Researcher: The target is a bacterial transposase InsH N-terminal domain-containing protein: MKYIQGSDRNQTAIFPTTMEMAIEEDNEVRFIDIFVESLDLQEMGFEVDHGENGRPAYHTKDLLKLYIYGYLNSIRSSRKLEKVTKRNIEVMWLMKDLSPDHNTISSSRRDNPKSIKKVFRSTVELIKEF

The starting nanobody, numbered sequentially, is: DVQLVESGGGLVQPGGSLRLSCAASGRTSSINVMGWFRQAPGKEREFIGAIIVKNDGTYYALSEKGRFTISRDNSKNTLYLQMNSLRPEDTAVYYCAAIAPDSRDGEFRIYWGQGTLVTVSS

Here is the predicted structure of the unmutated complex.
């Protein structure tokens, strides 16, 4: 009987390293991405926030993707959400390598109007079916 | 708000092909996503794939990749599922689904069709 062996940690990878190649075609993040990108947040009553004082703002769609991913994967802490944007290849793919800090994640959730809350609740229930 | 009616199911031999249709009516201008699911006897409902109405972007479950194709009629509210290389394991009730906001409270809902039976039998 033979055991499956791991690779040498010093071995150079022989495959292309793009995020697109690393993510399975049926990975849930792909559905989250196309669904959230299809939303017209302005028609749904969201106000589009822009960065102030020279700081760029994160797009509401990008933060929404992160919140949905977190809910589906039982990641609720804003600090843990920040960590997965830096550590998890499927979240890096979903966020296009954006990594908002935990204060941004927390404040955006706290300051959401009722319409954002409705979109989040509806989206989560729908993605559970998918 | 949205009504969905599937058609095109039936009996087909293994290796055969079948095209399912789903006609949407009611508040069809509000539909954001349409998709296909199936449920075999004794199993949980399984997602097949979806199409985004706004831009026709598609998503498929990997196990159905290459055999199943989702498309829409450009000028109609009809969703299609083309199924090729059918196997006995594809025997199931196939459901059309649509995601749209409810006219009363604006919350997104899933609207389901009644389903159409596909039987793949040798």
């Amino acid at each position: 009987m033979k055991y499956i062996q791991g690779s040498d940690r010093n071995q150079t990878a022989i495959f292309p390293t793009t995020m697109e190649m690393a993510i399975e075609e049926d990975n849930e993040v792909r559905f989250i991405d196309i669904f959230v990108e299809s939303l017209d947040l302005q028609e749904m009553g969201f106000e589009v926030d822009h960065g102030e004082n020279g700081r760029p703002a994160y797009h509401t769609k990008d933060l929404l993707k992160l919140y949905i991913y977190g809910y589906l994967n039982s990641i609720r802490s804003s600090r843990k959400l920040e960590k997965v944007t830096k550590r998890n290849i499927e979240v890096m793919w979903l966020m296009k390598d954006l990594s908002p800090d935990h204060n941004t994640i927390s404040s955006s959730r706290r300051d959401n109007p009722k319409s954002i809350k409705k979109v989040f609740r509806s989206t989560v229930e729908l993605i559970k079916e998918f | 708000d949205v009504q969905l009616v599937e058609s095109g199911g039936g009996l087909v031999q293994p290796g055969g092909s079948l095209r399912l249709s789903c006609a949407a009516s009611g508040r069809t201008s509000s539909i954001n996503v349409m998709g296909w699911f199936r449920q075999a006897p004794g199993k949980e409902r399984e997602f097949i794939g979806a199409i985004i109405v706004k831009n026709d972007g598609t998503y498929y479950a990997l196990s159905e990749k290459g055999r199943f194709t989702i498309s829409r009629d450009n000028s109609k509210n009809t969703l299609y599922l083309q199924m090729n290389s059918l196997r006995p394991e594809d025997t199931a009730v196939y459901y059309c689904a649509a995601i749209a906001p409810d006219s009363r409270d604006g919350e997104f809902r899933i609207y389901w069709g009644q389903g159409t039976l596909v039987t793949v039998s040798s």

Modeller: All structures and binding outcomes here are computed predictions, and none is measured.

Researcher: What does Gly57→Arg in the binder's CDR2 do?

Modeller: It is predicted to strengthen binding greatly, and becomes the running best. Glycine has no lasting contact, whereas arginine forms a salt bridge with target Asp33, despite the target's positive Lys96 nearby. The pose shifts, and binder Asn32 gains a hydrogen bond to the backbone of target Ser38. Both charge pairing and repositioning may contribute.

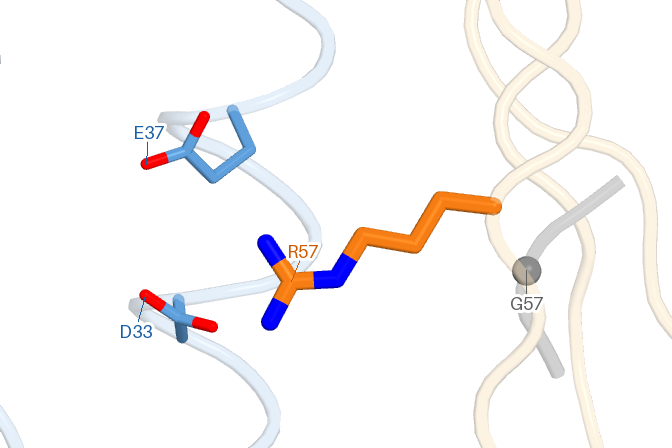
Gly57→Arg is shown with the old residue gray, the new one orange, and target Asp33 and Glu37 blue. Only one of the repeated predictions is pictured each time, with dashes for its possible hydrogen bonds; some don't hold up in repeat predictions, and the text doesn't count them.

Researcher: What about Arg104→Gly in CDR3?

Modeller: This candidate ranks far worse than the running best. Neither residue touches the target consistently, so direct contacts don't explain it. The pose moves, and binder Lys54 loses its hydrogen bond to the backbone of target Glu37.

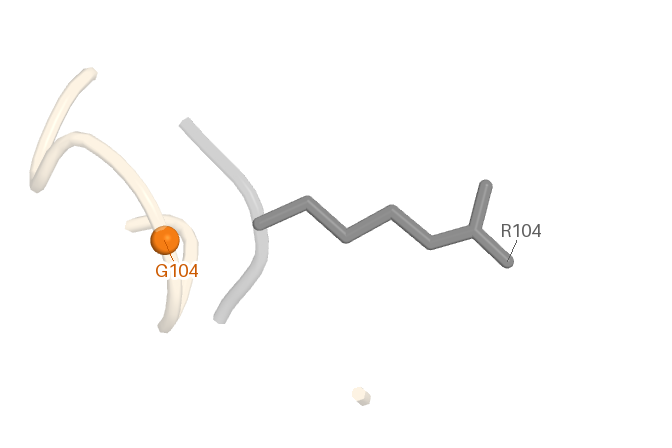
Arg104→Gly has no target residue close enough to draw.

Researcher: And Val33→Phe in CDR1 with Tyr59→Lys in CDR2?

Modeller: The pair is computed to be highly unfavorable. In the running best, both positions rest against target Ile34, and the tyrosine hydrogen-bonds to target Asp33. The candidate has no reliable pose, so its contacts are unknown, and neither mutation can be blamed alone.

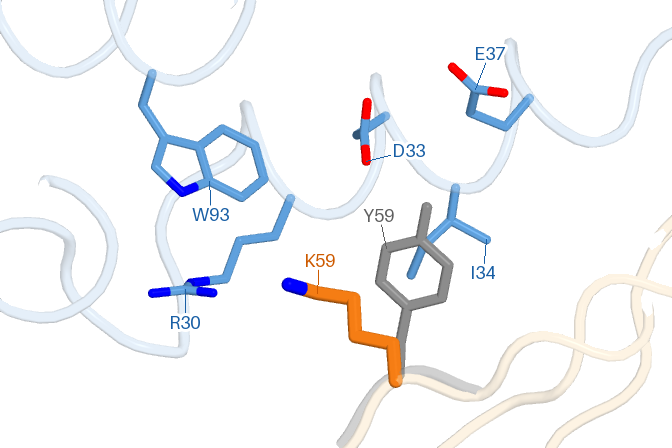
Tyr59→Lys is overlaid on the earlier pose, near target Asp33, Ile34 and Glu37.

Researcher: How do Asn32→Gly in CDR1 and Phe108→Met in CDR3 fare?

Modeller: Together they are predicted to weaken binding sharply. Glycine removes the amide that bonds to target Ser38, while methionine replaces a ring nestled against target Phe35, Leu39, Met44 and Ser122. Either could matter, but the new pose is too uncertain to interpret.

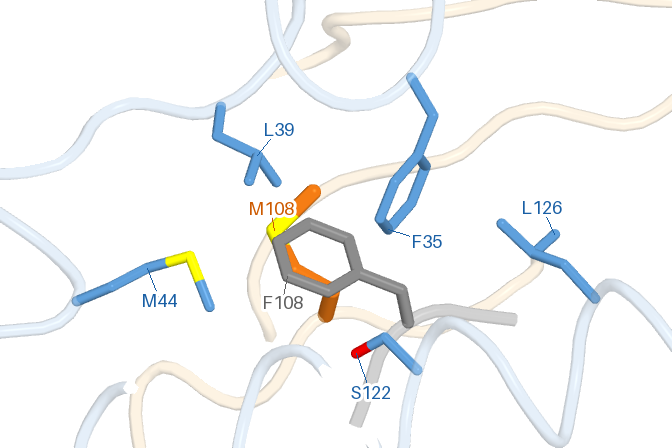
Phe108→Met appears with target Phe35, Leu39, Met44, Ser122 and Leu126.

Researcher: What if the binder takes Asn32→Glu and Tyr59→Leu?

Modeller: It ranks far worse, with no dependable pose. Glutamate cannot donate a hydrogen bond as asparagine can, and leucine lacks the hydroxyl to bond with target Asp33. These are plausible costs, though their effects cannot be separated.

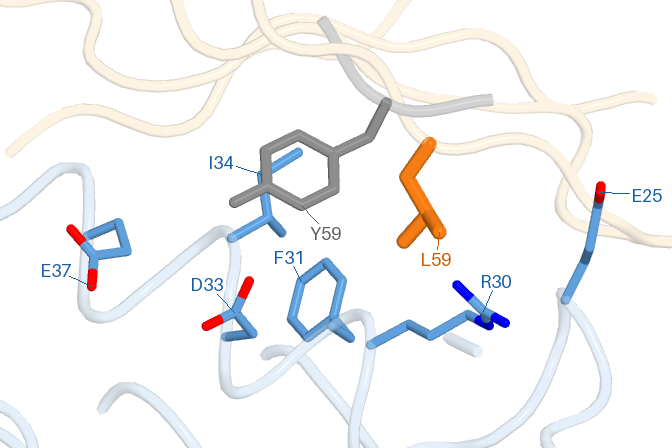
Tyr59→Leu is drawn among target Arg30, Asp33, Ile34 and Glu37.

Researcher: What does binder Phe108→Arg do alone?

Modeller: It is predicted to destabilize the complex substantially. Arginine hydrogen-bonds to target Ser38 and the Phe35 backbone and touches target Leu39 and Leu126. However, the ring's packing against target Phe35 and Met44 disappears, as does the backbone bond to target Ser122. New polar contacts apparently cannot compensate for putting a charge in this hydrophobic patch.

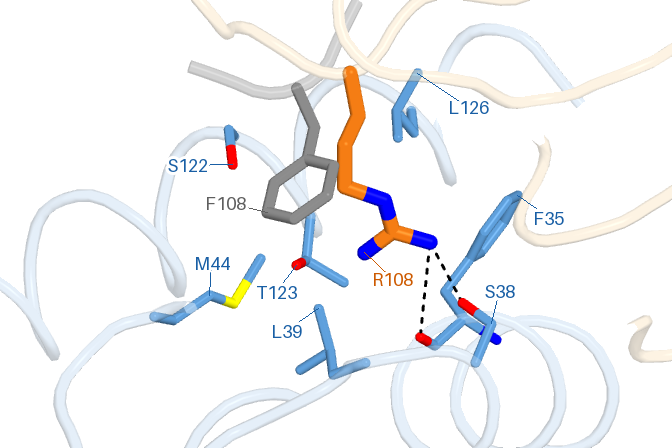
Phe108→Arg is shown beside target Phe35, Ser38, Leu39, Met44, Ser122 and Leu126.

Researcher: How about Val33→Ser in CDR1 with Lys54→Tyr in CDR2?

Modeller: That candidate is predicted to bind far more weakly. Serine offers target Ile34 less nonpolar surface than valine, and tyrosine replaces a lysine that hydrogen-bonds to the target backbone at Glu37 and Leu39. Without a trustworthy pose, both explanations remain tentative.

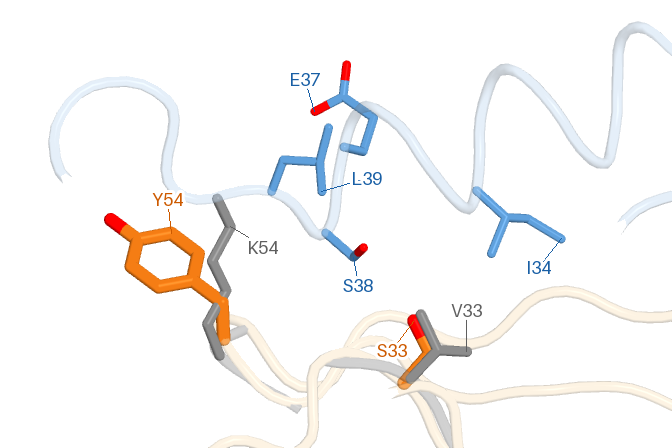
Lys54→Tyr and Val33→Ser are overlaid on the earlier pose, with target Ile34, Glu37, Ser38 and Leu39.

Researcher: And binder Asn32→Leu by itself?

Modeller: It is computed to be very unfavorable. Leucine loses the hydrogen bond to target Ser38 and only grazes target Leu39, and the pose shifts. Since leucine and asparagine are similar in shape, the polar group seems to be what matters.

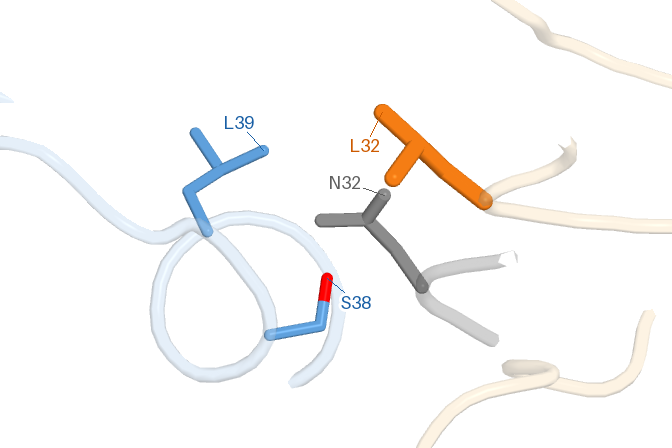
Asn32→Leu sits beside target Ser38 and Leu39.

Researcher: What happens when binder Val33→Ile accompanies Arg104→Gly?

Modeller: This candidate is predicted to bind more tightly, so both mutations join Arg57 in the running best. Valine touches only target Ile34, while the larger isoleucine also reaches target Phe35 and Ser38. Binder Gly104 has no lasting contact. Elsewhere, binder Ala61 meets target Glu25, and binder Arg57 loses its bridge to target Asp33. Because Arg104→Gly alone ranks far worse, isoleucine's broader packing probably makes the difference, although it is untested with Arg104.

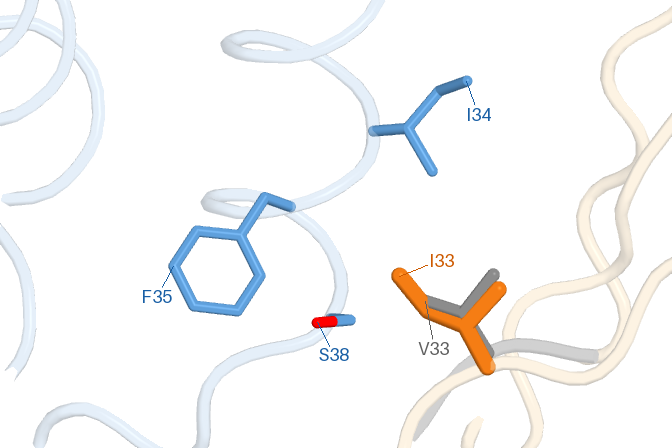
Val33→Ile appears with target Ile34, Phe35 and Ser38.

Researcher: On that design, what does Asn32→His do?

Modeller: It ranks worse. Histidine keeps the hydrogen bond to the backbone of target Ser38, though binder Ala61 loses contact with target Glu25. The local contacts don't explain the drop, and keeping that bond is evidently not enough.

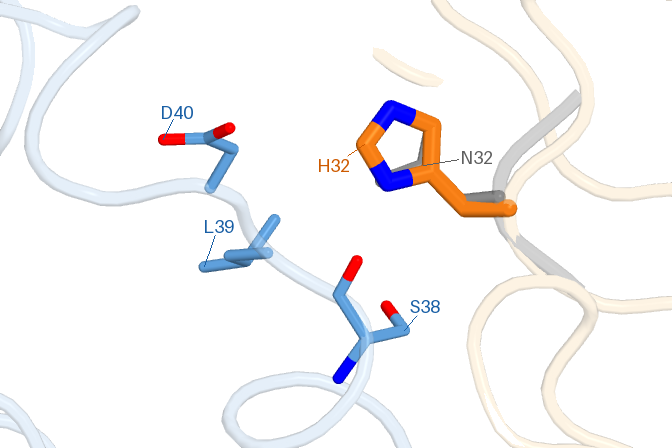
Asn32→His is drawn near target Ser38, Leu39 and Asp40.

Researcher: What about Glu107→Ile with Phe108→Pro in CDR3?

Modeller: They are predicted to weaken binding greatly. Isoleucine still touches target Lys118 but cannot keep glutamate's salt bridge to target Arg121. Proline touches only target Met44, giving up target Phe35, Leu39 and Ser122. It also has no backbone NH, which may explain the lost hydrogen bond to that serine. Either mutation could be responsible.

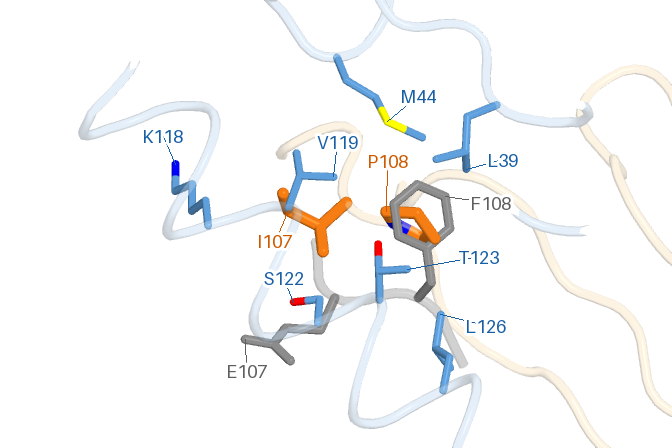
Glu107→Ile and Phe108→Pro are shown with target Leu39, Met44, Lys118 and Ser122.

Researcher: And Arg109→Gly with Ile110→Asn, further along that loop?

Modeller: The combination ranks far worse and cannot be placed reliably. In the running best, the arginine just brushes target Leu126, while the isoleucine lies against target Leu126 and Glu129. Lost nonpolar packing or a floppier loop could be the cause.

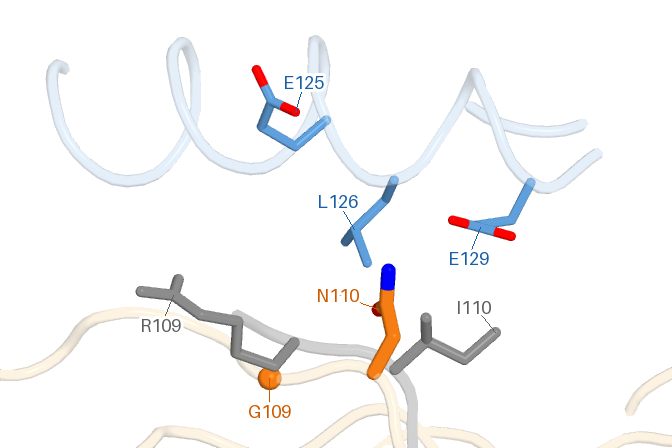
Arg109→Gly and Ile110→Asn are overlaid on the earlier pose, beside target Glu125, Leu126 and Glu129.

Researcher: How does Pro101→Glu in CDR3 compare?

Modeller: Predicted binding is essentially unchanged, and the running best keeps proline. Neither residue makes a persistent target contact, which may be why the swap is tolerated.

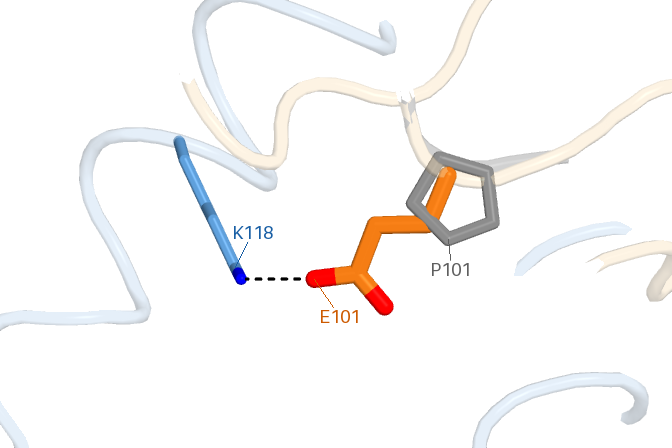
Pro101→Glu is drawn with target Lys118.

Researcher: What does Ile99→Phe in CDR3 do?

Modeller: It is predicted to destabilize the complex severely. Isoleucine fits against target Phe31, Leu126 and Phe130, whereas phenylalanine meets target Phe35, Ser122 and Leu126. The pose shifts, and binder Ile33 leaves target Ile34. The ring is hydrophobic but probably too bulky for the original fit.

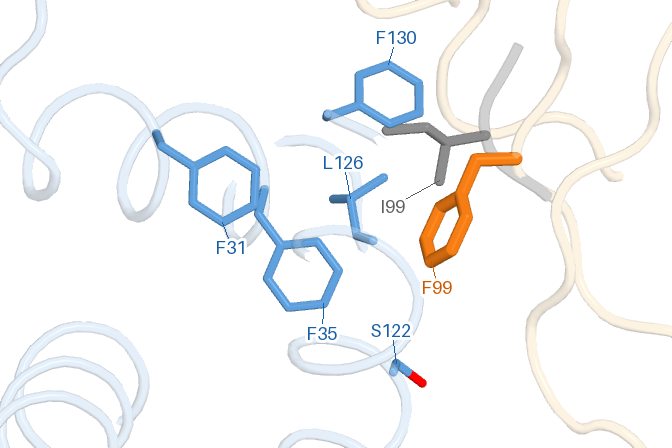
Ile99→Phe appears among target Phe31, Phe35, Ser122, Leu126 and Phe130.

Researcher: And the binder pair Arg57→Asn and Ile110→Val?

Modeller: It is computed to be strongly unfavorable. Arginine pairs with target Glu37 in the running best, whereas asparagine finds no steady partner. Valine only skims target Leu126, losing isoleucine's packing there and against target Glu129. Both side chains may be too short, but neither mutation is tested alone.

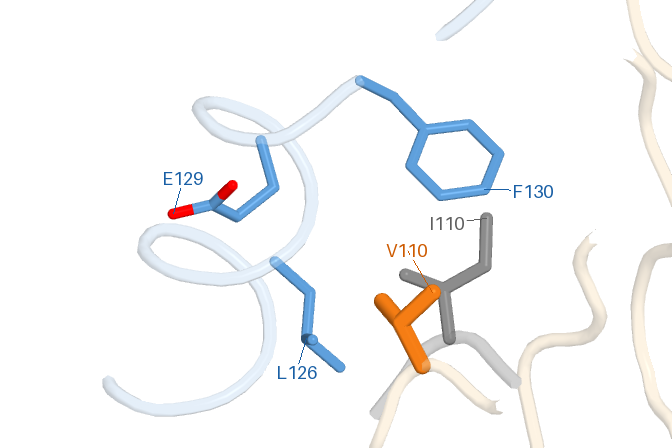
Ile110→Val is shown beside target Leu126, Glu129 and Phe130.

Researcher: Which design is best overall?

Modeller: The one carrying Val33→Ile, Gly57→Arg and Arg104→Gly, which ranks far better than the start and has a confidently predicted interface: DVQLVESGGGLVQPGGSLRLSCAASGRTSSINIMGWFRQAPGKEREFIGAIIVKNDRTYYALSEKGRFTISRDNSKNTLYLQMNSLRPEDTAVYYCAAIAPDSGDGEFRIYWGQGTLVTVSS

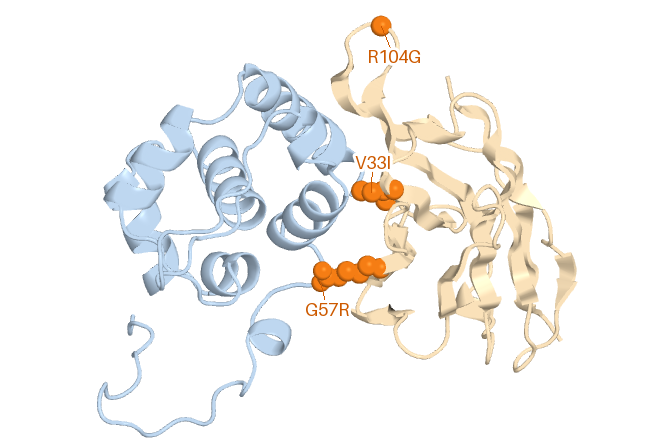
The final complex shows the target in pale blue, the binder in pale orange, and the changed side chains as orange spheres.

Researcher: What does this target want from a binder?

Modeller: The predictions favor closely fitting hydrophobic side chains against its helices. Binder Phe108 covers target Phe35 and Leu39, binder Ile99 meets target Phe31, Leu126 and Phe130, and binder Ile33 spans target Ile34, Phe35 and Ser38. Binder Ile110 adds packing against target Leu126, as framework Phe37 and Phe47 do against target Phe130.

Around that core, they favor polar partners. Binder Asn32 and Lys54 hydrogen-bond to the target backbone from Glu37 to Leu39, and binder Tyr59 to target Asp33. Binder Arg57, Glu107 and Arg45 pair with target Glu37, Arg121 and Glu129, respectively. Several of these roles rest only on modelled contacts or paired mutations.

In the binder, the predictions argue against arginine at 108, phenylalanine at 99 and replacing Asn32. They also disfavor Gly104 with Val33 while accepting it with Ile33, so even a position without steady contacts needs judging in context.